The target is the acyl carrier protein from Novosphingobium.

Target sequence: MTVTAQAILSTIAAEAGLDEEALKPDATLEELDISSLDLASAVFALEDNFGIEVEPSDIDRSFTVSRLIDHVMSLADK

Starting antibody Fv, with its heavy (HC) and light (LC) chains each numbered sequentially: VH: EVKLEESGGGLVQPGGSMKLSCVASRFDLSVYIINWVRQSPEKGLEWVAQINNGSKSYATHYAESVKGRFTISRDDSKSSVYLQMNNLRAEDTGIYYCTGPSNKNWGQGTLVTVSA VL: DIVMTQAAPSVPVTPGESVSISCRSSKSLQAWYGLARLYWFLQRPGQSPQLLIYRASRRASGVPDRFSGSGSGTAFTLRISRVEAEDVGVYYCMQNEGGPFTFGAGTKLELK

This is the structural model for those sequences.
């Protein structure tokens, strides 16, 4: 496996306009003010960068950062 | 800031072969999908080939115009992507770019001229 | 393959004017929250293409806010307000949603 949790984190941070340091593992996307638009943009970027296809209905803003990263990492193995 | 640098272009006769290189710096090439795109006056910008990362078993894809003649490969330990071009034709003439993450970063390009 | 059409091969402009460049796709591009897999690049003379707009409407890092993208479905627009001399070059649209990536033929922005 070549895709890393750090690469996914960096992609999400860039799409949300946040520093990587701000994405605390236990914070929810909602608590970080990551909008549905930002999340949608991150989903596109994950596919463009890494070929990871994330189903929009499988995630939402209630996920913590760590849960989102774990979900995306699980899809990288498909 | 990511950096991509193409090399290996030059003059070649029809039917000849050439190998292009793309060297990445300032980012971890191994996690990214990488593409080759070429540009000519006659056809404009044209996608040529793509190589995935290890999570997708390094799957490759090619434009129909080059399928069977071109092979994209990567060596992540050298931060490099390659395009092996065989049985070259005049219509393969152009500037060849590699493109990085999200098609955001393009190298400076390397010129391939296929002429008798 | 999805054909990308830029109907205008060139657009003359006076510095300070605002201009729009159009791009149409042969197939509707899927959108999510107004984002679609549609990209705009600028190629200045002697340079490689530079990304300006990604996902139809988001500006790439370092791109001035006088550049904006809009559109959905089959019709997309790049708008440049208050054109400057350094904006001269060829603007390309690209899609990466279906089949191979495909590009428009380009629209050249020329000072008049």
């Amino acid at each position: 496996m070549t895709v890393t949790a750090q690469a996914i984190l960096s992609t999400i941070a860039a799409e949300a306009g946040l520093d990587e340091e701000a994405l605390k593992p236990d914070a929810t996307l909602e608590e970080l003010d990551i909008s549905s638009l930002d999340l949608a943009s991150a989903v596109f970027a994950l596919e463009d960068n890494f070929g990871i296809e994330v189903e929009p209905s499988d995630i939402d803003r209630s996920f913590t950062v760590s849960r989102l990263i774990d979900h995306v990492m699980s899809l990288a193995d498909k | 800031e990511v950096k991509l640098e193409e090399s290996g272009g030059g003059l070649v006769q029809p039917g000849g072969s050439m190998k292009l290189s793309c060297v990445a710096s300032r980012f971890d090439l191994s996690v990214y999908i990488i593409n080759w795109v070429r540009q000519s006056p006659e056809k404009g910008l044209e996608w040529v080939a793509q190589i995935n990362n290890g999570s997708k078993s390094y799957a490759t894809h090619y434009a129909e115009s080059v399928k069977g003649r071109f092979t994209i490969s990567r060596d992540d330990s050298k931060s490099s992507v390659y395009l092996q071009m065989n049985n070259l034709r005049a219509e393969d003439t152009g500037i060849y770019y590699c493109t990085g993450p999200s098609n955001k970063n393009w190298g400076q390009g390397t010129l391939v001229t296929v002429s008798a | 393959d999805i054909v990308m059409t830029q109907a205008a091969p060139s657009v003359p402009v006076t510095p300070g004017e605002s201009v729009s460049i159009s791009c149409r796709s042969s197939k509707s591009l899927q959108a999510w929250y107004g984002l679609a897999r549609l990209y705009w690049f600028l190629q200045r003379p002697g340079q490689s293409p530079q990304l300006l707009i990604y996902r139809a409407s988001r500006r790439a890092s370092g791109v001035p806010d006088r550049f904006s993208g809009s559109g959905s479905g089959t019709a997309f627009t790049l708008r440049i307000s208050r054109v400057e001399a350094e904006d001269v070059g060829v603007y390309y649209c690209m899609q990466n949603e279906g089949g191979p990536f495909t590009f428009g033929a380009g629209t050249k922005l020329e000072l008049k």

All structures and binding effects described here come from computation, and none has been measured.

What does LC W32→Y/L35→T/Y39→N do to the starting design? Computed binding goes down. LC W32 originally rests on the target's A40, V43 and P56, whereas tyrosine settles against F44. LC L35 covers target L37, A40, S41 and F44, a largely nonpolar patch that the smaller threonine only grazes, and asparagine loses the hydrogen bond from LC Y39 to target D48. Any of these changes could contribute, and the starting design stays.

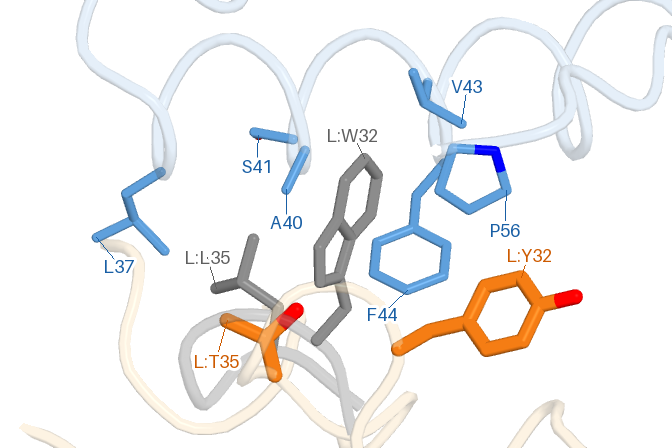
LC W32→Y/L35→T near target L37, A40, F44 and P56, with old side chains in gray, new ones in orange and target residues in blue. Only one of the repeated predictions is pictured each time, with dashes for its possible hydrogen bonds; the discussion ignores those that don't recur across predictions.

How does LC Y33→S/R37→M fare? The predicted effect is strongly negative, and the pair is dropped. The variant has no reliable modelled pose, so only the old contacts offer clues. LC Y33 lies against target S36 and L37, while LC R37 leans on target F44 and forms salt bridges with E47 and D48. Serine lacks the ring's surface, and neutral methionine cannot replace those bridges.

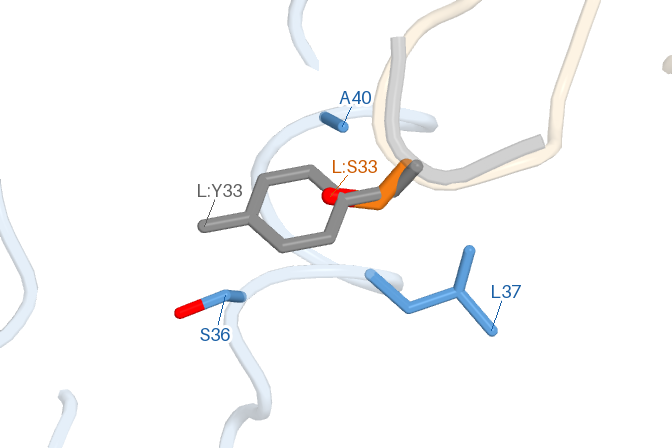
LC Y33→S laid onto the earlier design's pose, beside target S36, L37 and A40.

What about HC Y32→P/S55→D with LC Y54→H? Computed binding falls, leaving the starting design in place. The complex cannot be modelled with confidence. Proline removes a ring that sits against target N49 and F50 and may distort the loop, while aspartate brings a charge to a position beside the nonpolar target A76. LC Y54 only skims target E15 and S41, so its part is unclear.

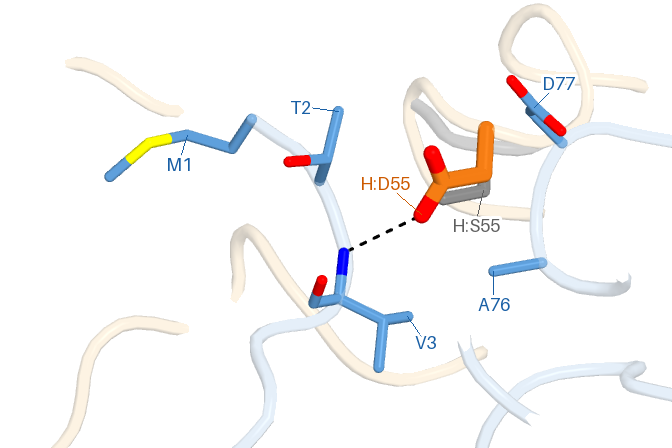
HC S55→D near target M1, V3, A76 and D77.

What happens with LC A36→S/R55→F? Computed binding goes up sharply, making this the best design so far. LC R55 forms salt bridges with target E15 and D48 and touches F44 and A45. Phenylalanine gives up the bridges and lies along target S41, F44, A45 and D48, a helix face that plausibly suits a flat, nonpolar ring. Target E15 also loses its salt bridge with LC R58, but gains a hydrogen bond from LC Y54. LC S36 only brushes target F44, so phenylalanine looks the likelier cause, though the round does not separate them.

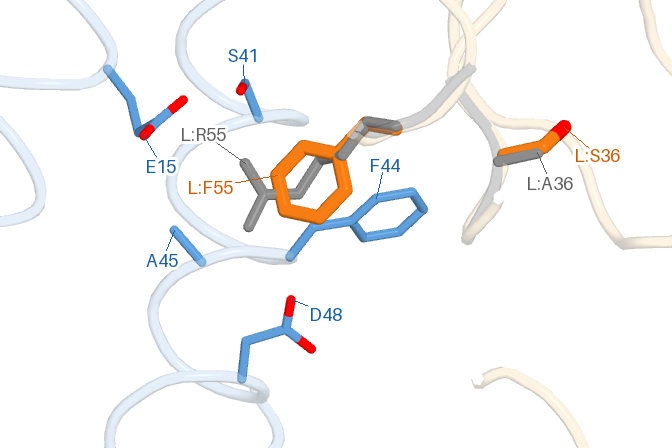
LC A36→S/R55→F with target E15, S41, F44, A45 and D48.

Where does HC Y32→I with LC Y33→S lead? To a large drop in computed binding, so neither is kept. HC Y32 fits against target N49 and F50, and LC Y33 against target S36, L37 and A40. Their replacements hardly reach those residues, which suggests that ring-sized side chains are useful at one or both sites.

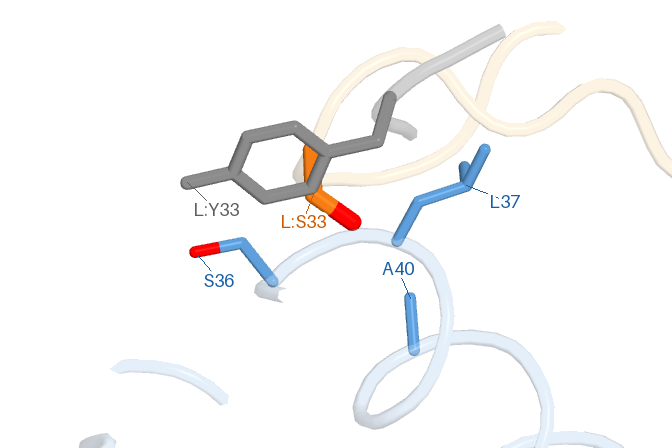
LC Y33→S beside target S36, L37 and A40.

How does the design respond to HC S102→R with LC R37→E/F55→R? The predicted effect is heavily negative, and the set is discarded. No dependable pose emerges. Glutamate at LC 37 would put a negative charge where arginine pairs with target E47 and D48, so repulsion is a reasonable guess. The round also removes the LC F55 ring from the target helix and puts a long side chain where HC S102 hydrogen-bonds to target N49.

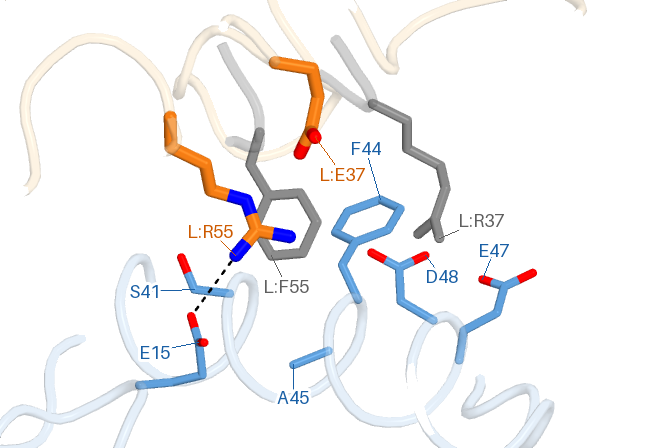
LC R37→E/F55→R near target E15, F44, E47 and D48.

What comes of HC I33→P with LC L35→I? Computed binding goes down steeply, and both are left behind. The binder's placement is uncertain, but HC I33 normally makes a backbone-to-backbone hydrogen bond with target N49. Proline has no amide hydrogen and restricts the backbone, so it could disrupt that bond. Isoleucine branches earlier than leucine and may fit differently against target A40, S41 and F44.

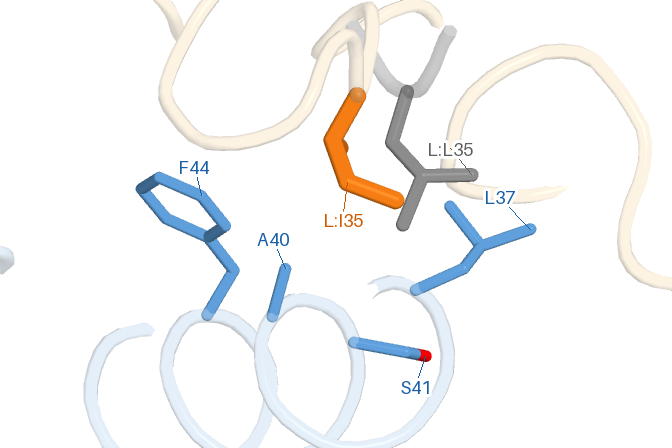
LC L35→I beside target L37, A40, S41 and F44.

And HC S55→Y/S102→R? The predicted effect is large and negative, so the best design so far stands. Tyrosine exchanges a hydrogen bond to target D77 for one to the V3 backbone, and rests on V3 and A76. Arginine gains a salt bridge with target E15 but loses serine's bonds to N49. Meanwhile HC K104 loses its own bridge to target E15, and HC K56 lets go of target G51. The new contacts seem to come at the expense of existing ones.

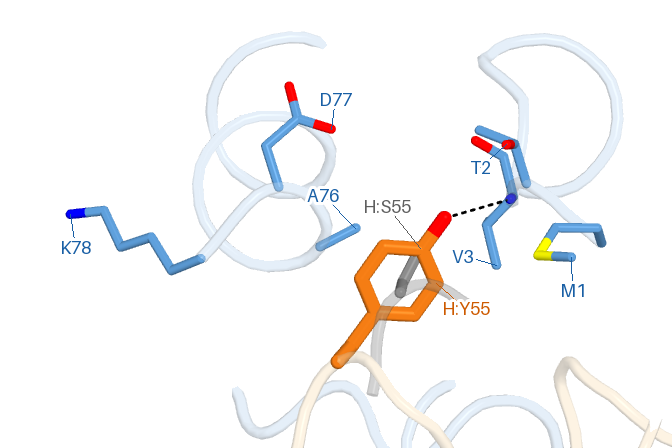
HC S55→Y near target V3, A76 and D77.

What is the effect of HC V31→I/S102→E? Computed binding is much lower, and neither mutation is retained. Valine touches target T2, V3, A7 and F50, while the larger isoleucine keeps only V3 and F50. Glutamate at HC 102 no longer hydrogen-bonds to target N49 and sits close to target E15, where the like charges probably repel.

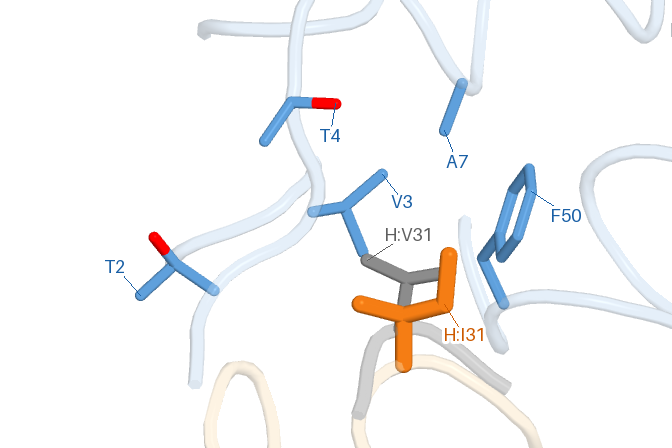
HC V31→I among target T2, V3, A7 and F50.

How does HC N52→T with LC W32→Y turn out? The predicted effect is positive, and both join the best design so far. Tyrosine keeps tryptophan's contacts with target A40, F44 and P56, giving up V43. HC 52 goes from a glancing touch on target G51 to no stable contact, but nearby HC G54 and HC Y58 gain hydrogen bonds to the backbone of target M1. The loop may be settling differently, although neither mutation can be credited alone.

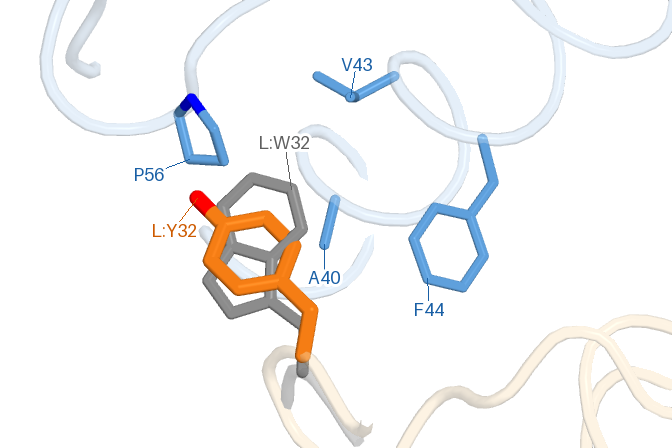
LC W32→Y with target A40, V43, F44 and P56.

What follows from HC S30→Y with LC F55→Y/R58→H? Computed binding drops a long way, and the set is rejected. LC R58 forms a salt bridge with target D38 and hydrogen bonds with S41 and the E15 backbone. The shorter, mostly neutral histidine holds none of these, which is the most obvious suspect. Tyrosine at LC 55 also loses contact with target A45, while HC 30 touches target M1 either way.

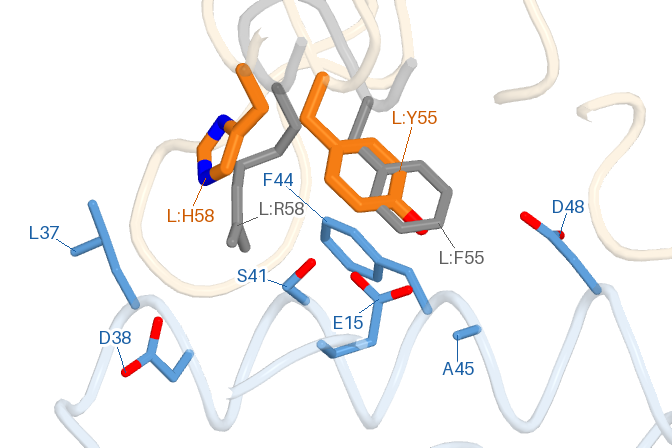
LC F55→Y/R58→H near target E15, D38, S41, F44 and A45.

What does LC Y32→I/Y39→T bring? A strongly negative predicted effect, so both tyrosines stay. Isoleucine still meets target F44 and P56 but loses A40, and threonine appears too short to hydrogen-bond to target D48. Several bonds between the HC and the target disappear too. As in the first round, shortening LC Y39 accompanies a loss, hinting that its reach matters.

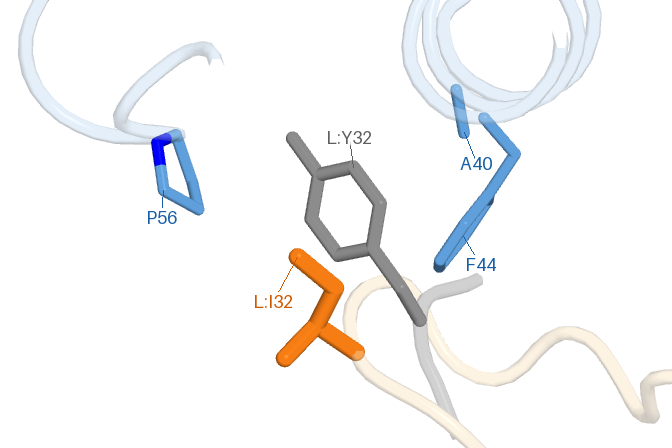
LC Y32→I beside target A40, F44 and P56.

How about HC G54→V with LC Y33→F? Computed binding goes down markedly, and the pair is set aside. Valine touches target M1 but lacks glycine's backbone hydrogen bond to it, perhaps because it cannot adopt the same backbone shape. Phenylalanine, missing only tyrosine's hydroxyl, keeps target A40 but shifts from S36 and L37 to P56.

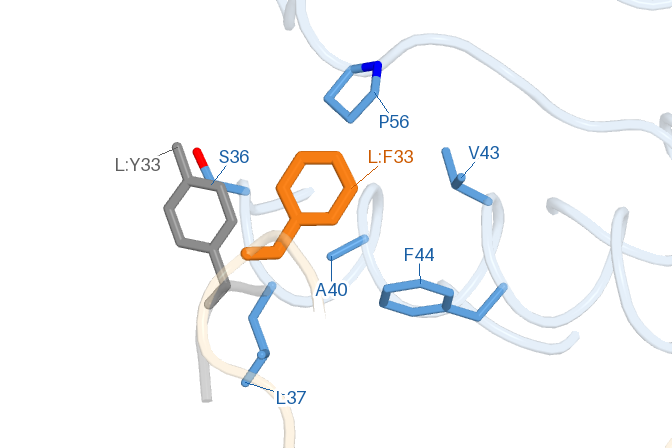
LC Y33→F near target S36, L37, A40 and P56.

What happens when HC D28→W/S30→G joins LC L35→Q? The predicted effect is very negative, and none is carried forward. Without a trustworthy pose, any explanation is tentative. Glutamine puts a polar amide where leucine covers target L37, A40, S41 and F44, and glycine removes the side chain at a position touching target M1. HC D28 has no lasting target contact, so the contacts cannot explain its role.

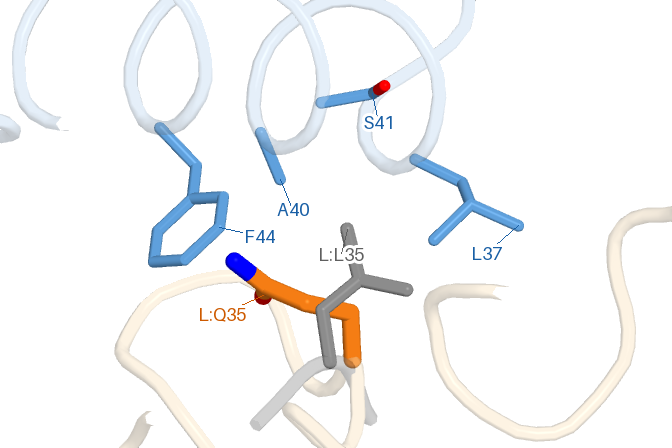
LC L35→Q with target L37, A40, S41 and F44.

Where does HC V31→G with LC R58→N take the design? Computed binding falls sharply, leaving the best design so far unchanged. Valine nestles among target M1, V3 and F50, a surface that glycine scarcely meets. Asparagine loses arginine's bonds to target E15, D38 and S41 and merely grazes L37. Both a nonpolar contact and a polar network are stripped back, and their costs cannot be separated.

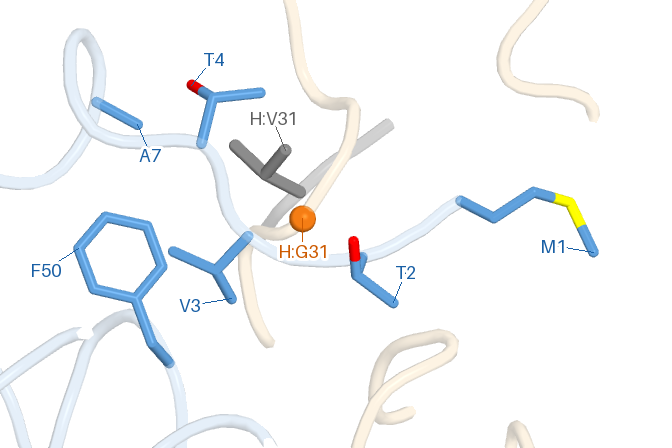
HC V31→G near target M1, V3 and F50.

What does HC I34→M/K56→N/N103→G do? Computed binding goes up, and all three are kept. Lysine hydrogen-bonds to the backbone of target G51 and K78, whereas the shorter asparagine bonds to that of F50. HC 34 and HC 103 make no stable target contact before or after, but may influence loop shape. HC S102 switches its hydrogen bonding from target N49 to D48, HC P101 comes to rest on target N49, and HC D76 bonds to the backbone of target M1. The gain may reflect this wider rearrangement.

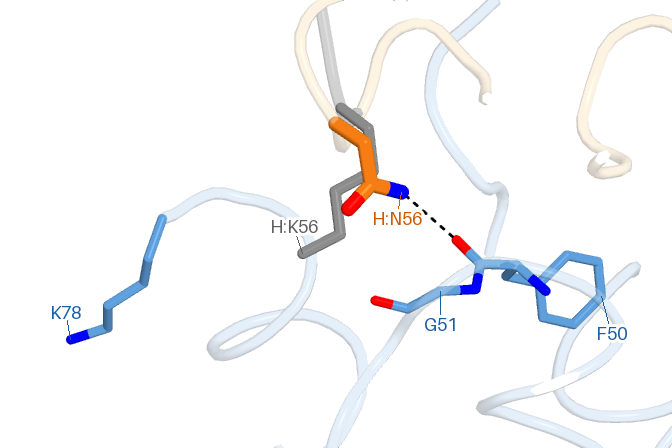
HC K56→N with target F50, G51 and K78.

The best design overall carries HC I34→M/N52→T/K56→N/N103→G and LC W32→Y/A36→S/R55→F. Its computed binding is far above that of the starting design, and its interface is predicted with confidence.

Final sequence: VH: EVKLEESGGGLVQPGGSMKLSCVASRFDLSVYIMNWVRQSPEKGLEWVAQITNGSNSYATHYAESVKGRFTISRDDSKSSVYLQMNNLRAEDTGIYYCTGPSGKNWGQGTLVTVSA VL: DIVMTQAAPSVPVTPGESVSISCRSSKSLQAYYGLSRLYWFLQRPGQSPQLLIYFASRRASGVPDRFSGSGSGTAFTLRISRVEAEDVGVYYCMQNEGGPFTFGAGTKLELK

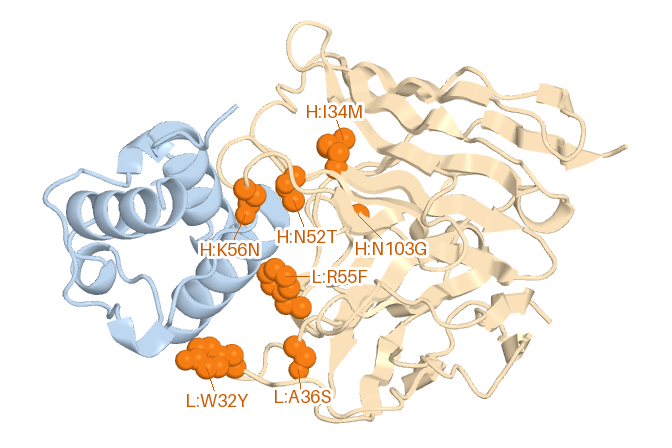
The whole final complex, with the target in pale blue, the binder in pale orange and side chains that differ from the start as orange spheres.

So what does this target want from a binder? Every round combines mutations, so the preferences at single positions are inferences. Along the target helix from S36 to D48, the predictions favor aromatic and nonpolar cover: tyrosines at LC 32 and LC 33, leucine at LC 35 and phenylalanine at LC 55. For the surrounding acids, they favor long hydrogen-bond donors, with LC R37 reaching target E47 and D48, LC Y39 reaching target D48, and LC R58 reaching target D38. LC Y54 and HC K104 engage target E15.

Around target N49, F50 and the N-terminus, the predictions favor valine at HC 31, tyrosine at HC 32, the backbone bonds of HC I33 and HC G54, and small polar residues at HC 55, HC 56 and HC 102. They weigh against proline at HC 32 or HC 33, a long charged side chain at HC 102, replacing LC R37 or LC R58, and trading the main packing residues for small or polar ones. Nor do they reward every salt bridge: at LC 55, the favored designs lay a ring against the helix instead.